# Designing a minibinder for a YggU-like protein from Sordariomycetidae

Target sequence: MNMVEWSVAPCGSSNLFLTSPSSIERHRKSDYEFQIKPNMSQLSSIRYVAATKKSPLATLLLKCHVKPGASKSREGVAAVTDDAVELCVSAQAREGEANKAVVIVLSKALGLAKSDLTITHGLKSRDKIVLINGKLAQGPEADVISRAQKLLRKASQV

Starting binder sequence: SLEKLENAIQNFYNSLQNAGRQFADQVLVAFTRAIKKAEDAGRGTILTKKEIKELIDELKEIKKEYPEKVEEIYEEFKKEISQ

Backbone model:
Amino acid sequence: MNMVEWSVAPCGSSNLFLTSPSSIERHRKSDYEFQIKPNMSQLSSIRYVAATKKSPLATLLLKCHVKPGASKSREGVAAVTDDAVELCVSAQAREGEANKAVVIVLSKALGLAKSDLTITHGLKSRDKIVLINGKLAQGPEADVISRAQKLLRKASQV
Amino acid sequence: SLEKLENAIQNFYNSLQNAGRQFADQVLVAFTRAIKKAEDAGRGTILTKKEIKELIDELKEIKKEYPEKVEEIYEEFKKEISQ
């Protein structure tokens, strides 16, 4: 529901578009106010959490939907949508095996050590939240989200 | 106990979706930090009474930035983890 441009003040705002090449490449599109920005705050699937006194480094949260029991050749990032990072894992739907596979798939896709990844929500669910510590989460929010999105989408093309 | 705490966090996070996703996300980060501290101390995912109290105090500070609409949900969570 992030696409109502005329409901937003025109100066300096923009929104997320569905990664449609037709609107992104040629014209940043005439509608780039608040609703047009790559919309870090509009992505349900990739979310930035700023540093605080107790957590002095920023972190990144990924909302993942996991399909267990896939063939080994299909294991990986299947898609990145506004609502979820879709993952296929070959492990059965047993809690511990699927969770380990999720960490492995994301570690490879993001180029991170497994210790940088923690499943913080949904340990027994196909809908999981994965917390990312470390270098990938540091920097300006927009850049962090864009970089993570790019890496995950690149992995989904394999 | 781990399943109970995990279930409480899941319920809390899900209940917070309408109150503010940003606050819910900060709760998950605080919880993860607490669990990692317990793991580093060799206790697995078991939090001591002191650590639970510290987590509750941290959540109180986070809650101050998102007042009122999360109060009932926060109190229910606090009750659950005190058991």

All structures and binding outcomes here come from computation, and none has been measured.

## Trial 1

With methionine in place of Asp25, does the binder retain less affinity than the parent sequence?

Result: Yes, it is predicted to retain less. Asp25, on the binder's second helix, forms a salt bridge with the target's Arg47 and rests against its Leu61. Methionine cannot pair charges, which may explain why no reliable binding pose emerges. The starting design remains the parent sequence.

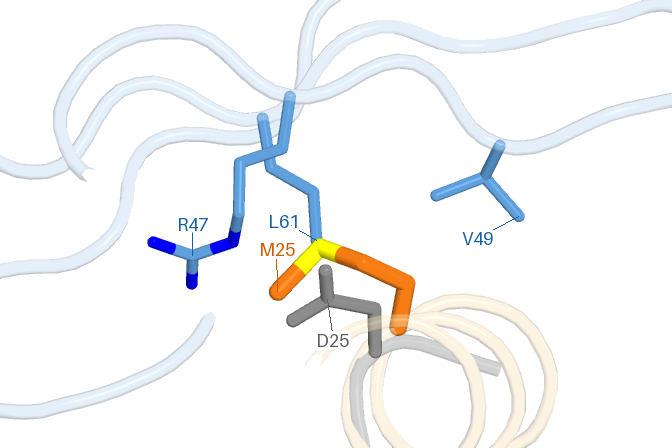
Methionine in place of Asp25, overlaid on the earlier pose near target Arg47, Val49 and Leu61, with the old side chain gray, the new orange and target residues blue. The close-ups each come from a single predicted structure, whose polar contacts are dashed; some don't hold up in repeat predictions, and the text doesn't count them.

## Trial 2

Should lysine in place of Leu28, together with asparagine in place of Arg33, be avoided?

Result: Yes, predicted binding drops, and neither is kept. On the second helix, Leu28 lies against target His121 and Ile129, while Arg33 touches target Lys54. The variant's pose is uncertain. A charge beside nonpolar Ile129 could be costly, but either substitution may be responsible.

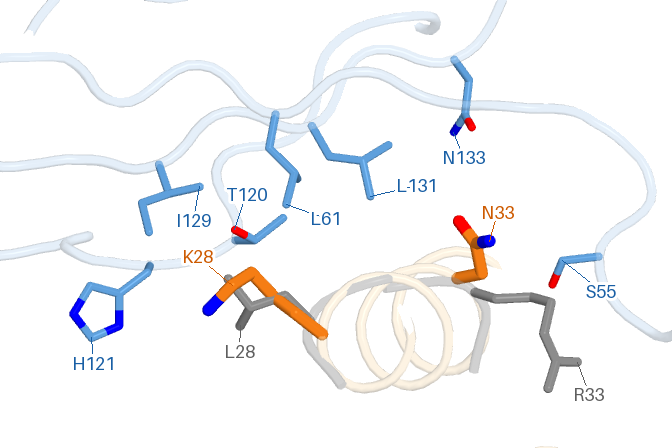
Lysine in place of Leu28 and asparagine in place of Arg33, with target Ser55, His121 and Ile129.

## Trial 3

Do serine in place of Asp25 and glutamine in place of Leu28 make a better binder?

Result: No, a far worse one by prediction, with no dependable pose. The pair removes both the charge facing target Arg47 and the hydrophobic side chain against target Ile129, and the two losses may compound. The parent sequence stands.

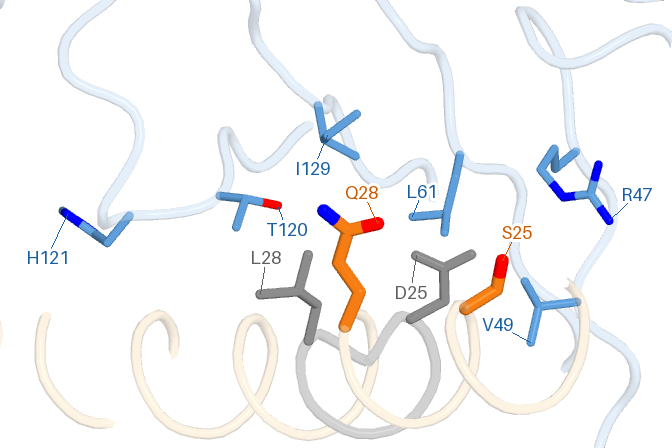
Serine in place of Asp25 and glutamine in place of Leu28, near target Arg47, His121 and Ile129.

## Trial 4

Is there any binding penalty from asparagine in place of Glu6 and glycine in place of Ala24?

Result: None; the pair is a predicted bonus and enters the parent sequence. Glu6, on the first helix, only grazes target Leu123, and Asn6 makes no lasting contact. Neither residue at second-helix position 24 does either.

The benefit may come from a shift in pose. Binder Val29 now reaches target Thr59, binder Arg33 hydrogen-bonds to target Ser55, and binder Thr32 trades packing against target Thr120 for a hydrogen bond.

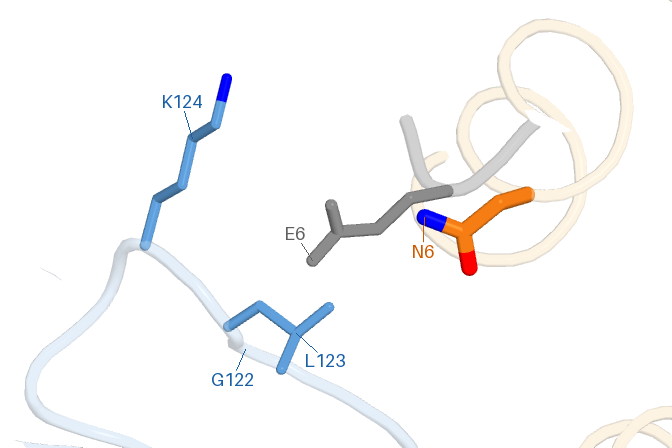
Asparagine in place of Glu6, near target Gly122, Leu123 and Lys124.

## Trial 5

With histidine in place of Leu28 and isoleucine in place of Val29, does the binder retain less affinity?

Result: Yes, much less is predicted, so both are discarded. Leu28 sits against target Thr120 and Ile129, and Val29 against target Val49, Thr59 and Leu131. A polar ring or an extra carbon could disturb this fit across the target's strands, but no trustworthy pose shows which.

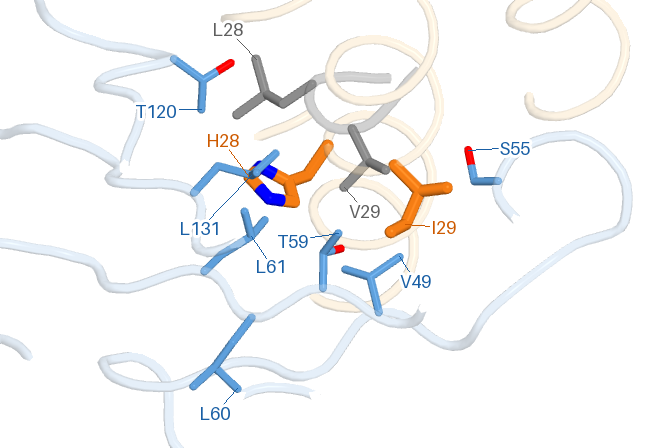
Histidine in place of Leu28 and isoleucine in place of Val29, overlaid on the earlier pose near target Val49, Thr120 and Leu131.

## Trial 6

Should leucine in place of Arg21, along with isoleucine in place of Glu58, be avoided?

Result: Yes, modelled binding falls, and the parent sequence stays. Second-helix Arg21 leans on target Arg47 despite their like charges, and third-helix Glu58 touches target Lys54. Neither replacement holds a steady contact.

As the pose shifts, binder Leu28 gains a backbone hydrogen bond to target Thr120 but leaves target Ile129, and binder Tyr13 loses its hydrogen bond to Arg47. These losses seem to outweigh any relief of repulsion.

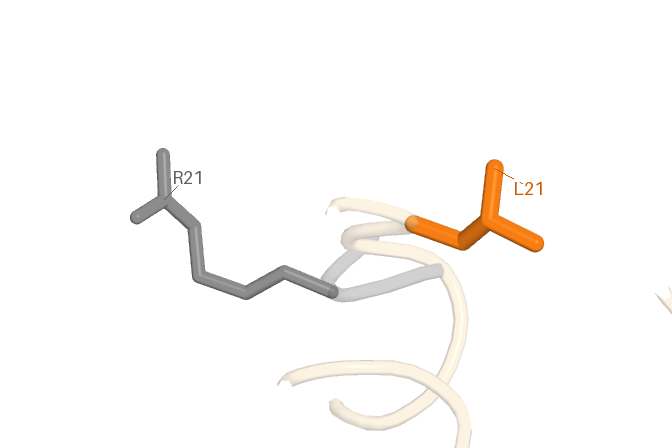
Leucine in place of Arg21, with the old binder overlaid on the new pose and no target residue close enough to draw.

## Trial 7

Does glutamate in place of Asn6 make a better binder?

Result: No, the prediction is far worse, and the pose differs. This reversal leaves Gly24 intact, so it shows that Asn6 matters in this background, and asparagine stays. Neither side chain contacts the target steadily, leaving the reason unexplained.

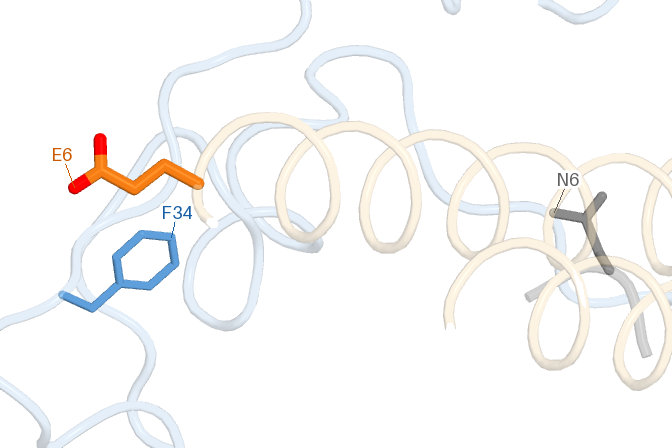
Glutamate in place of Asn6, with the old binder overlaid on the new pose, near target Phe34.

## Trial 8

Is there any binding penalty from aspartate in place of Gly20?

Result: None; computed binding improves, and Asp20 joins the parent sequence. This binder loop position has no stable target contact before or after. Aspartate might steady the start of the second helix, but the contacts offer no explanation.

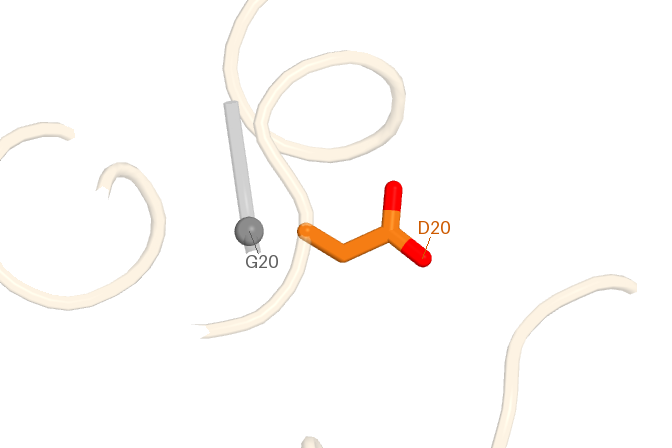
Aspartate in place of Gly20, with no target residue close enough to draw.

## Trial 9

With glycine in place of Leu28, does the binder retain less affinity?

Result: Yes, far less is expected, so leucine stays. Leu28 covers target Thr120, His121 and Ile129, whereas glycine has no side chain to reach them. The pose moves: binder Thr32 gains packing on Thr120, but the binder's first helix loses hydrogen bonds from Gln10 to Thr120 and His121, and from Tyr13 to target Arg47. Leucine probably anchors the surrounding interface.

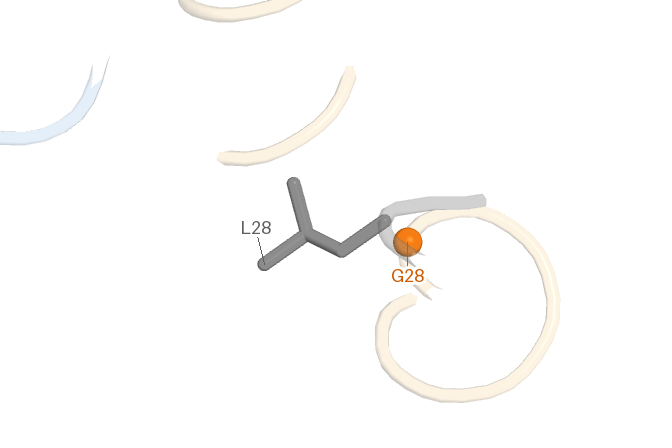
Glycine in place of Leu28, with the old binder overlaid on the new pose and no target residue close enough to draw.

## Trial 10

Should tryptophan in place of Val29 be avoided?

Result: Yes, predicted binding drops sharply, and valine is retained. Valine nestles among target Val49, Thr59 and Leu131. Tryptophan is also hydrophobic, but its double ring is probably too bulky for that space, and no convincing pose is found.

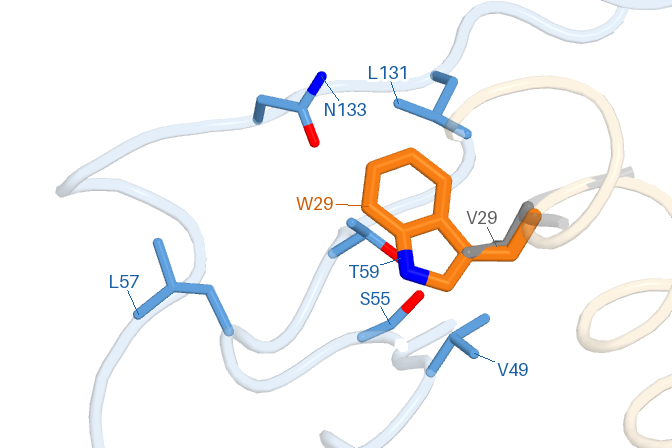
Tryptophan in place of Val29, overlaid on the earlier pose near target Val49, Thr59 and Leu131.

## Trial 11

Do leucine in place of Asp25 and threonine in place of Leu28 make a better binder?

Result: No, a much worse one is predicted, without a reliable pose. Leucine cannot form the salt bridge to target Arg47, and the shorter, polar threonine probably covers target His121 and Ile129 poorly. Their separate effects are unknown, and neither is carried forward.

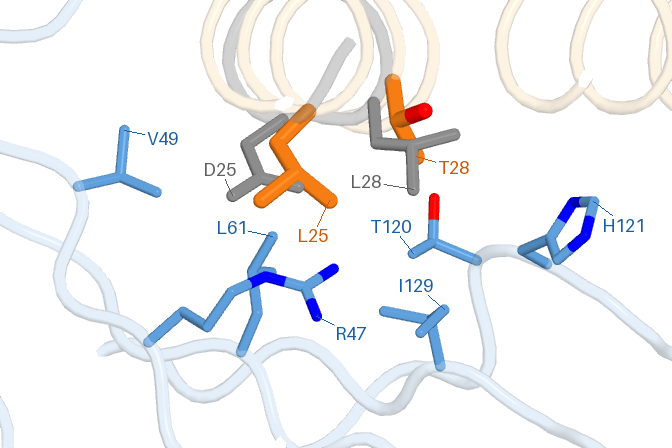
Leucine in place of Asp25 and threonine in place of Leu28, overlaid on the earlier pose near target Arg47, His121 and Ile129.

## Trial 12

Is there any binding penalty from serine in place of Gln10 and phenylalanine in place of Tyr13?

Result: Yes, a large predicted penalty, so both are dropped. Gln10 hydrogen-bonds to target His121 and the Thr120 backbone; in the shifted pose, serine bonds to the target's Gly122 backbone instead. Tyr13 hydrogen-bonds to target Arg47 and packs against His121 and Ile129, while phenylalanine, lacking the hydroxyl, keeps no steady contact.

Binder Asn14 and Leu28 also lose His121, and binder Lys36 loses its bond to the target's Ser115 backbone.

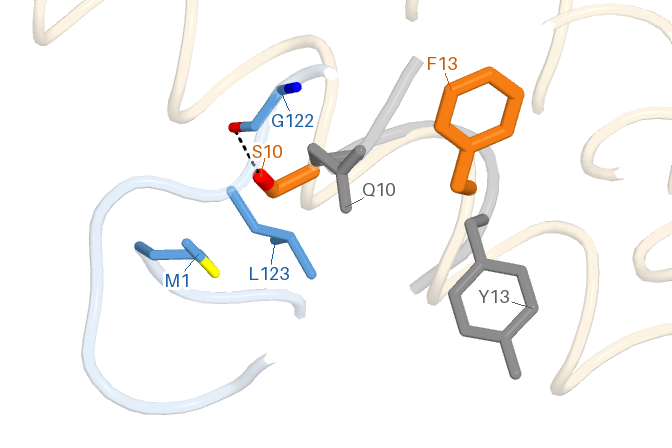
Serine in place of Gln10 and phenylalanine in place of Tyr13, with the old binder overlaid on the new pose, near target Gly122 and Leu123.

## Trial 13

With aspartate in place of Gln10, does the binder retain less affinity?

Result: Yes, the modelled affinity is lower, and glutamine stays. Aspartate keeps the packing and hydrogen bond with target His121 but misses the target's Thr120 backbone, perhaps because it is shorter and lacks glutamine's amide donor. Binder Lys36 again loses target Ser115.

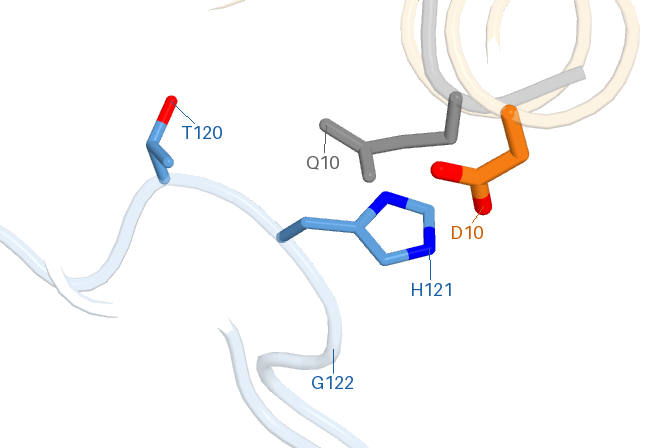
Aspartate in place of Gln10, near target Thr120, His121 and Gly122.

## Trial 14

Should serine in place of Tyr13 be avoided?

Result: Yes, computed binding falls steeply, so tyrosine remains. Serine gives up the contacts with target Arg47, His121 and Ile129. The pose shifts, and binder Gln10 detaches from target Thr120 and His121. A hydroxyl apparently needs tyrosine's ring to position it and supply packing.

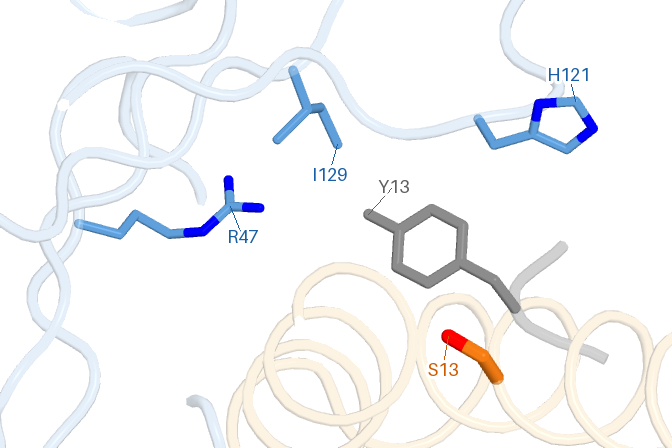
Serine in place of Tyr13, with target Arg47, His121 and Ile129.

## Trial 15

Do serine in place of Gln10 and leucine in place of Gln26 make a better binder?

Result: No, a worse one by prediction, and the parent sequence is unchanged. Second-helix Leu26 touches target Val49 as glutamine does, but Ser10 merely brushes target His121 and makes neither of Gln10's hydrogen bonds, a plausible cause. Binder Thr32 gains packing on target Thr120, while binder Val29 loses target Thr59.

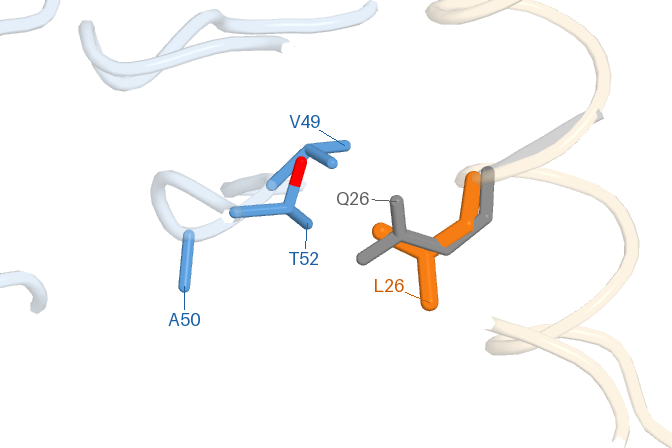
Leucine in place of Gln26, near target Val49, Ala50 and Thr52.

## Trial 16

Is there any binding penalty from histidine in place of Lys36?

Result: None; it brings a predicted gain and is kept. On the second helix, Lys36 hydrogen-bonds to target Thr118 and the Ser115 backbone. Histidine keeps only the Thr118 bond. Its less flexible side chain may make that bond more cheaply, though the contacts alone do not explain the gain.

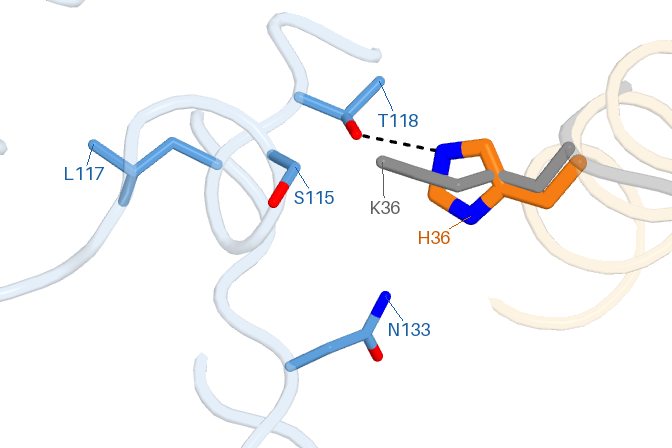
Histidine in place of Lys36, near target Ser115, Thr118 and Asn133.

## What does this target want from a binder?

The best design carries Asn6, Asp20, Gly24 and His36. It is predicted to bind far better than the start, with a confidently modelled interface.

Final binder sequence: SLEKLNNAIQNFYNSLQNADRQFGDQVLVAFTRAIHKAEDAGRGTILTKKEIKELIDELKEIKKEYPEKVEEIYEEFKKEISQ

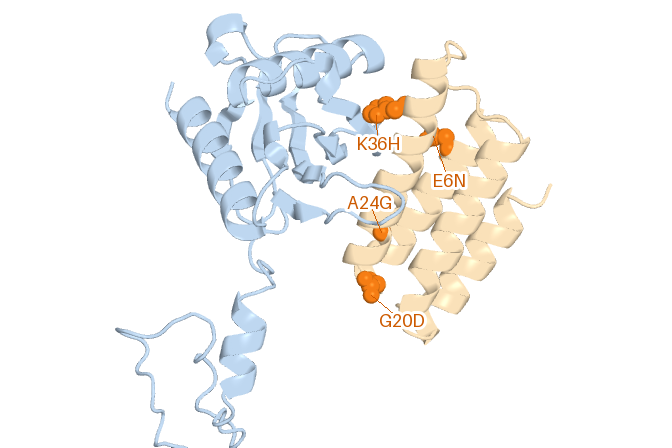
The final complex, with the target pale blue, the binder pale orange and side chains that differ from the start as orange spheres.

The predictions favor a second helix with aspartate at 25 against target Arg47, leucine at 28 over target His121 and Ile129, and compact valine at 29 against target Val49 and Leu131. Polar binder residues follow: Thr32 bonds to target Thr120, Arg33 to target Lys54 and Ser55, and His36 to target Thr118.

On the first helix, they favor Gln10's long amide for target Thr120 and His121, and Tyr13's ring and hydroxyl for target His121, Ile129 and Arg47. Binder Asn14 adds a bond to His121. Asn6 and Asp20 help without steady contact.

The predictions argue against removing the charge at binder position 25, shrinking 10 or 13, making 28 tiny or polar, crowding 29, restoring glutamate at 6, or making 21 and 58 hydrophobic together. Several of these warnings rest on paired substitutions and are less certain for either position alone.